Our target is a DUF507 domain-containing protein from Bacteria division TA06, possibly a single domain of it: MTSPIDRLKEIVDATCEELRYGNVSRAEAEELVQNVRREAERLIPDQMETYDLIYEARFRRLIEQFIDSQTRERASES

Our starting binder is a nanobody: QVQLQESGGGLVQAGGSLRLSCAASGSIGPFLGMGWYRQAPGKQRELVAHSDDDGANIYADSVKGRFTISRDNAKNTVYLQMNSLKPEDTAVYYCNAIRDSPDDGFQQYWGQGTQVTVSS

A model of the two together, with the target as the first chain:
């Protein structure tokens, strides 16, 4: 039986991979991140301040790095 | 059992700079994040900056552009470079470190604090 924190890490890791390599839109990325947050609230409801410090911050960095750069690249091609 | 030791605090004139350091010792292992909080008299402790193990850094809006967080993971040490200091930055600054465990979820560790005083 996987602990709640280990289950959350699995979900976070899968989402990070999708943000990096999945070629998703900004809207799709926001939905993925919100789905992870809802699962985190179920798994570790008492530790969401720490979730925001670590995993939410990581997601914001990945969106900026991999999603927002794609949007900028498409705009420069037109 | 993890001990965090801050250093680098002190008295500085407005516009000046300080560099805070925090080293972890004891049951050393990889930390998910390390960072800094501060507390001024009569106020709640507030986040200043935090750095995870994947390259994401967070800053409070009041310090963006003036403060820079960095880590030396080989030494389990986090730094805060504080430039363009203002009197409102006066506070006790606390080091924070975060680890996970299967049994306990996120675990947080705190230093004893170092005083930063910025005179006008």
């Amino acid at each position: 039986m996987t602990s709640p924190i280990d289950r959350l890490k699995e979900i976070v890791d899968a989402t990070c991979e999708e943000l990096r390599y999945g070629n998703v839109s900004r809207a799709e990325a926001e939905e993925l991140v919100q789905n992870v947050r809802r699962e985190a609230e179920r798994l570790i409801p008492d530790q969401m301040e720490t979730y925001d410090l670590i995993y939410e911050a990581r997601f914001r960095r990945l969106i900026e790095q991999f999603i927002d750069s794609q949007t900028r690249e498409r705009a420069s091609e037109s | 059992q993890v001990q965090l030791q801050e250093s680098g605090g002190g008295l500085v004139q407005a516009g000046g700079s300080l560099r805070l350091s925090c080293a972890a010792s004891g049951s050393i292992g990889p930390f998910l994040g390390m960072g800094w909080y501060r507390q001024a008299p009569g106020k709640q402790r507030e986040l200043v900056a935090h750095s995870d193990d994947d390259g994401a850094n967070i800053y409070a809006d009041s310090v963006k552009g003036r403060f820079t967080i960095s880590r030396d993971n080989a030494k389990n040490t986090v730094y805060l470079q504080m430039n363009s200091l203002k009197p409102e930055d006066t506070a006790v600054y606390y080091c924070n470190a975060i680890r996970d465990s299967p049994d306990d979820g996120f675990q947080q560790y705190w230093g004893q604090g170092t005083q930063v005083t910025v005179s006008s």

We number each chain sequentially, without antibody conventions. The site is mostly helical. At its center are the target's hydrophobic L53 and I54, flanked by a basic patch of R20, R58 and R61, and by a pocket involving I5, I44, Q47, T50 and Y55.

Every structure and outcome here reflects a model's prediction, not a lab result. Each variant is built on the current lead, meaning the best design so far.

## H50Y

We begin in CDR2, where H50, which rests against target L53, becomes tyrosine. So, the variant versus the starting design: it is predicted to bind more weakly.

The tyrosine reaches target I54 as well as L53, and binder P102 gains contacts with target S3 and D6. Those gains don't explain the loss. We keep histidine.

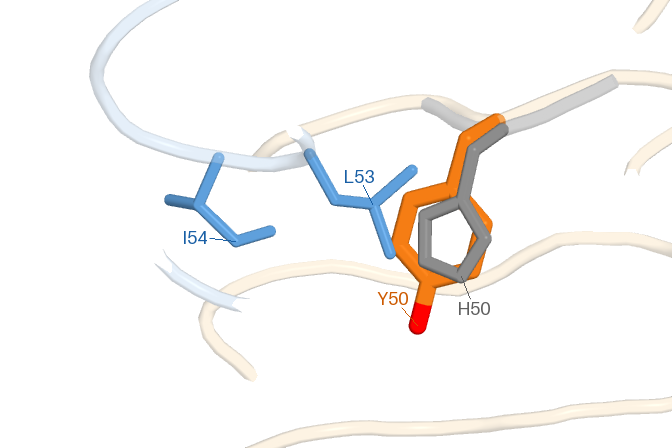
H50Y beside target L53 and I54, with the old side chain gray, the new one orange and target residues blue. Throughout, dashed lines are the polar contacts of just the one model drawn; only those that persist from model to model count as bonds in the text.

## D53F and G55P

In CDR2, D53 forms a salt bridge with target R58, and G55 grazes target R61. What phenylalanine and proline produce here is much weaker predicted binding.

The model cannot place this variant reliably. Losing the charge could be responsible, as could stiffening the loop.

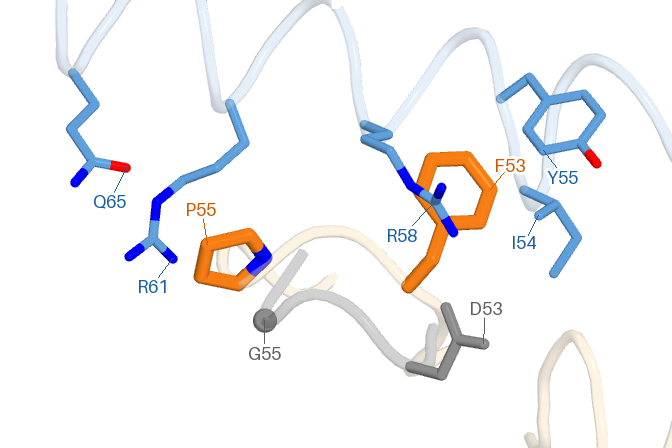
D53F and G55P, overlaid on the lead's pose near target I54, R58 and R61.

## D52A

Binder D52 also pairs with target R58. Trimming it to alanine may render the binder less potent, according to the prediction.

Alanine only brushes target L53, while binder D54 trades its salt bridge with target R20 for one with R58. The neighboring acid apparently cannot make up for D52, which stays.

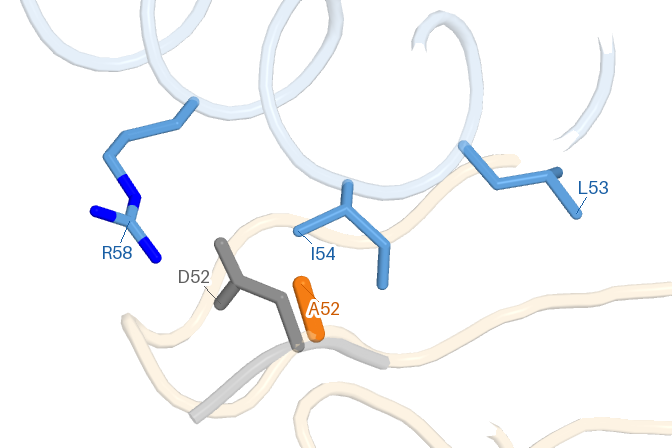
D52A with target L53, I54 and R58.

## L32P

Over in CDR1, L32 leans on target I54. Applied to the current lead, L32P favors binding in the model.

Proline keeps that contact, and binder F106 now reaches target I54 too, though framework L47 leaves target L53. Perhaps the compact, rigid residue lets the loops settle better. We carry L32P forward.

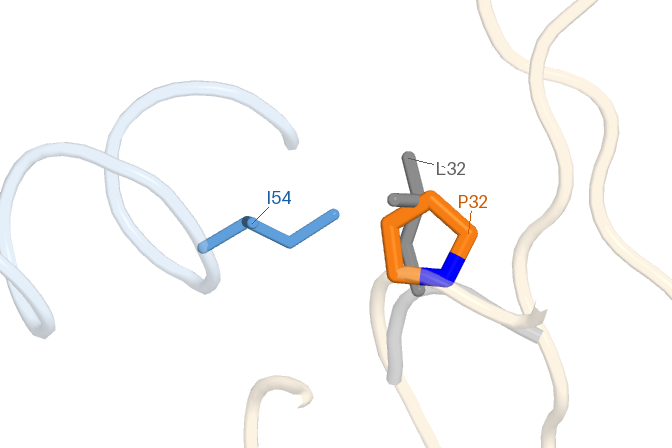
L32P next to target I54.

## D52I and F106L

Binder D52 touches target I54 and pairs with R58. In CDR3, F106 fills the target's pocket, contacting I5, I44, Q47, T50, I54 and Y55. So, D52I with F106L versus the current lead: computed binding is far weaker.

Isoleucine holds target I54 but forfeits the salt bridge. Leucine keeps target T50, Y55 and a backbone hydrogen bond to Q47, but misses I5, I44 and I54. Both losses plausibly matter.

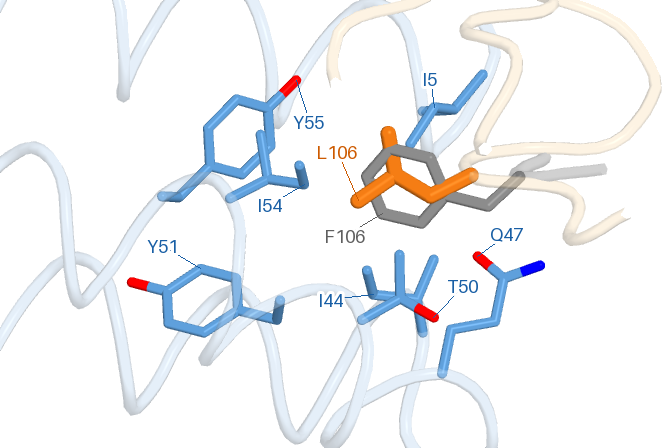
F106L among target I5, I44, Q47, T50 and Y55.

## D54N and F106I

Binder D54 pairs with target R20, lies against R58 and makes a backbone hydrogen bond with R61. It becomes asparagine, while the pocket-filling F106 becomes isoleucine. What this produces is a steep fall in predicted binding.

No dependable complex emerges. We have removed a charge and an aromatic ring together, so we cannot apportion the blame.

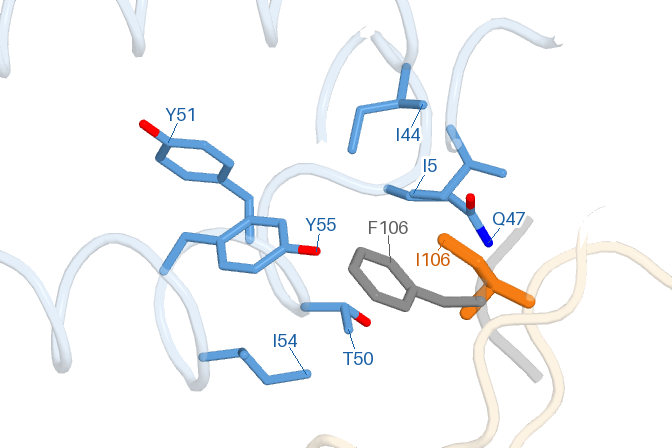
F106I, overlaid on the lead's pose among target I5, I44, Q47 and Y55.

## P102H

In CDR3, P102 skims target S3, I5 and D6. Histidine here is expected to render the binder less potent than the current lead.

It does contact target D6 and make a backbone hydrogen bond with S3. Proline's hold on the loop's shape may be worth more, and it stays.

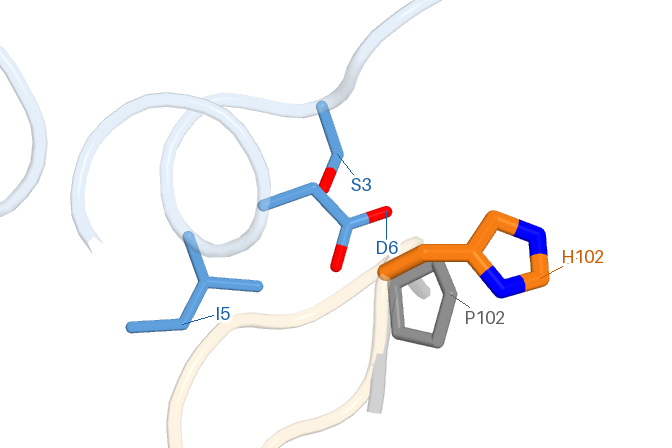
P102H near target S3, I5 and D6.

## F106H

Now binder F106, seated between target I5, I44 and Y55, changes alone. Applied to the current lead, F106H strongly disfavors modelled binding.

The variant finds no convincing placement. Histidine is aromatic, but smaller and more polar, which suggests that the pocket wants a large hydrophobic ring. The leucine and isoleucine variants fit that reading.

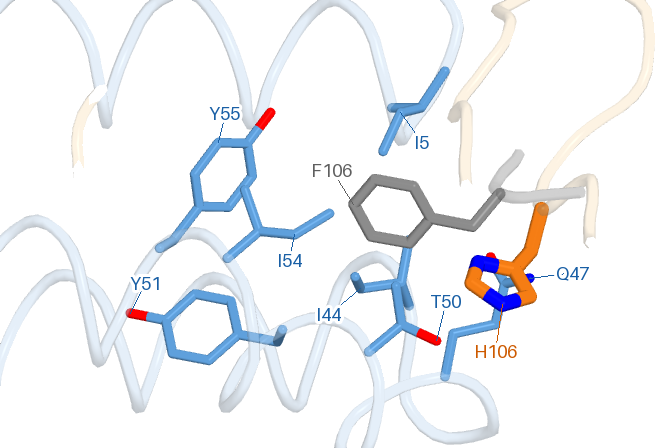
F106H, overlaid on the lead's pose among target I5, I44, T50 and Y55.

## S101W

S101 in CDR3 has only glancing contact with target I5. So, S101W versus the current lead: we get much weaker predicted binding.

Tryptophan hardly touches target I5 either, so contacts offer no explanation. Its bulk might disturb the loop.

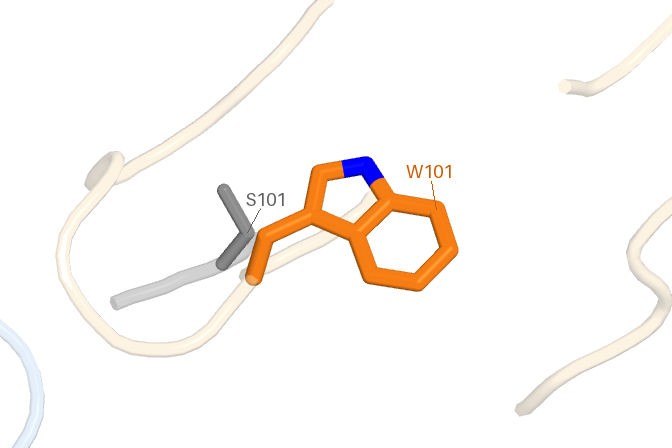
S101W, with no target residue close enough to draw.

## A56V and P102A

In CDR2, A56 sits against target A57 and R61. It becomes valine, while binder P102, at the fringe of target S3, I5 and D6, becomes alanine. What the pair produces is far weaker computed binding.

Valine contacts target R58 and R61, alanine remains peripheral, and binder P32 loses target I54. Crowding in CDR2 or a looser CDR3 could each contribute.

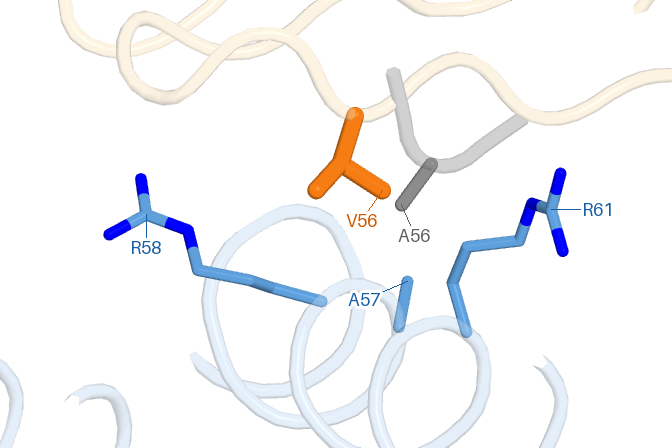
A56V beside target A57, R58 and R61.

## I98H

I98 in CDR3 lies across target T50 and I54. By the model's account, histidine renders the binder far less potent.

There is no trustworthy pose to inspect, but a polar ring probably suits this largely hydrophobic center poorly.

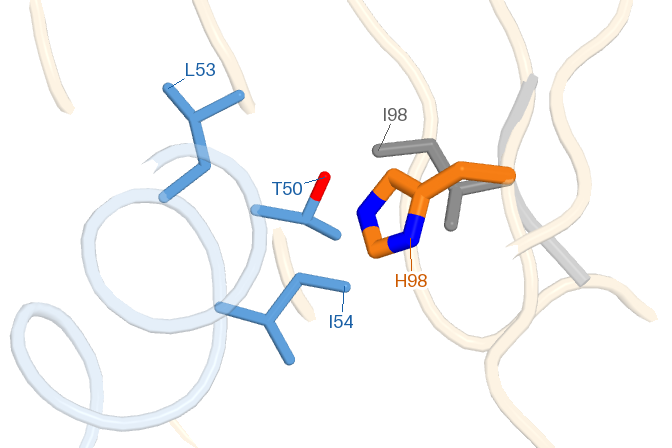
I98H, overlaid on the lead's pose near target T50, L53 and I54.

## G55P and A56G

Back in CDR2, G55 brushes target R61, and A56 contacts target A57 and R61. Applied together, G55P and A56G heavily disfavor predicted binding.

The placement is again uncertain. Both variants containing G55P behave this way, hinting that the turn needs glycine's flexibility, though neither isolates that mutation.

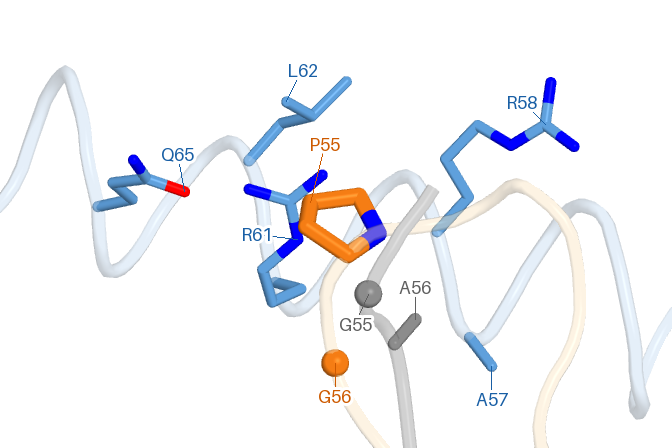
G55P and A56G, overlaid on the lead's pose near target A57, R58 and R61.

## G105S

Binder G105, just before F106, lightly touches target I5 and Q47. So, G105S versus the current lead: it is predicted to bind much more weakly.

Serine makes the same faint contacts, and framework L47 regains target L53. Neither accounts for the drop. The backbone here may need a conformation that glycine adopts most easily.

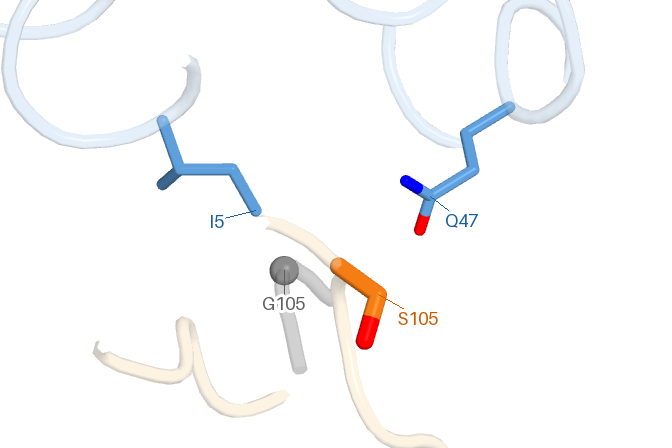
G105S near target I5 and Q47.

## A56G and D104V

Binder A56, against target A57 and R61, becomes glycine, and D104 in CDR3, just within reach of target Q47, becomes valine. What these produce is tighter modelled binding.

Glycine merely grazes target R61, which gains a salt bridge to binder D52. Valine makes a backbone hydrogen bond with target Q47, while binder D100 loses its salt bridge to target K9. More room for the arginine or a better-seated CDR3 could explain the gain, and we cannot separate them. Both mutations join the current lead.

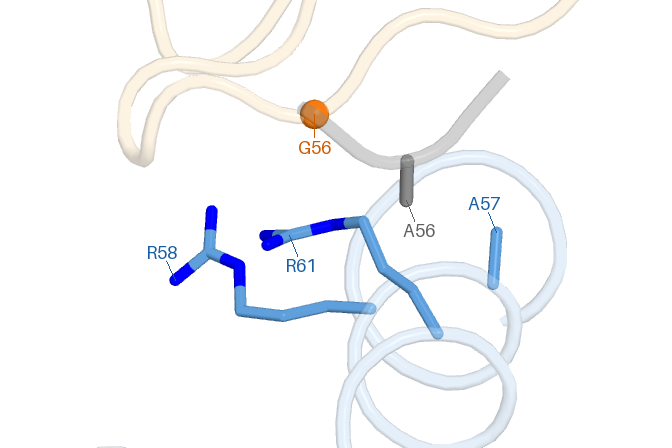
A56G beside target A57, R58 and R61.

## G33E

In CDR1, G33 scarcely reaches target I54. Glutamate here is predicted to render the binder far less potent.

It contacts target I54 and pairs with R58, but binder D53 loses its own bridge to that arginine. Despite some new packing elsewhere, binder H50 also leaves target L53, and binder D54 loses its backbone bond with target R61. The added acid seems to disrupt an existing network, and glycine stays.

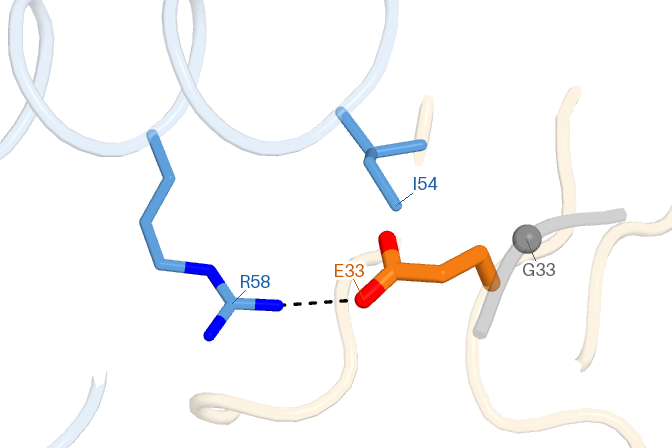
G33E with target I54 and R58.

## Q108H

Q108 in CDR3 hydrogen-bonds to target T50 in the starting design, but only skims it in the current lead. Applied here, Q108H favors predicted binding.

Histidine restores that hydrogen bond, perhaps because its ring presents a nitrogen more rigidly than glutamine does. We keep it.

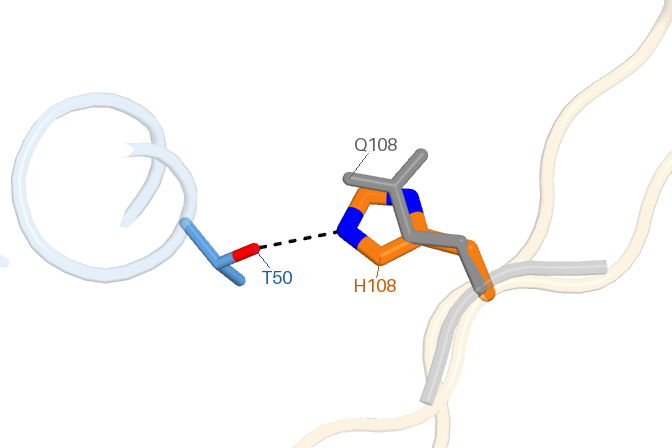
Q108H next to target T50.

## The design and its target

Our best design carries L32P, A56G, D104V and Q108H. It has a confidently modelled interface and is predicted to bind far better than the start.

Here is its sequence: QVQLQESGGGLVQAGGSLRLSCAASGSIGPFPGMGWYRQAPGKQRELVAHSDDDGGNIYADSVKGRFTISRDNAKNTVYLQMNSLKPEDTAVYYCNAIRDSPDVGFQHYWGQGTQVTVSS

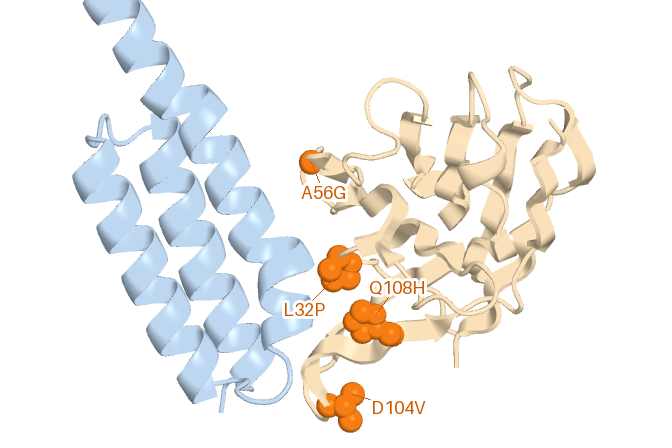
The final complex, with the target pale blue, the binder pale orange and side chains that differ from the start as orange spheres.

So what does this target want? The predictions favor acids at binder positions 52, 53 and 54, facing target R20, R58 and R61. Across the center, they favor binder H50 on target L53 and hydrophobic I98 on target T50 and I54. For the pocket, they favor phenylalanine at binder position 106, supported by backbone hydrogen bonds from V104 and F106 to target Q47, and by a hydrogen bond from H108 to target T50.

Around those anchors, the predictions favor compact binder residues that may shape the loops: P32, G33, S101, P102, G105 and, less certainly, G55 and G56. They argue against adding bulk there, stripping the CDR2 acids, or putting polar rings at 98 and 106. In these models, a new contact counts for little if the existing ones suffer.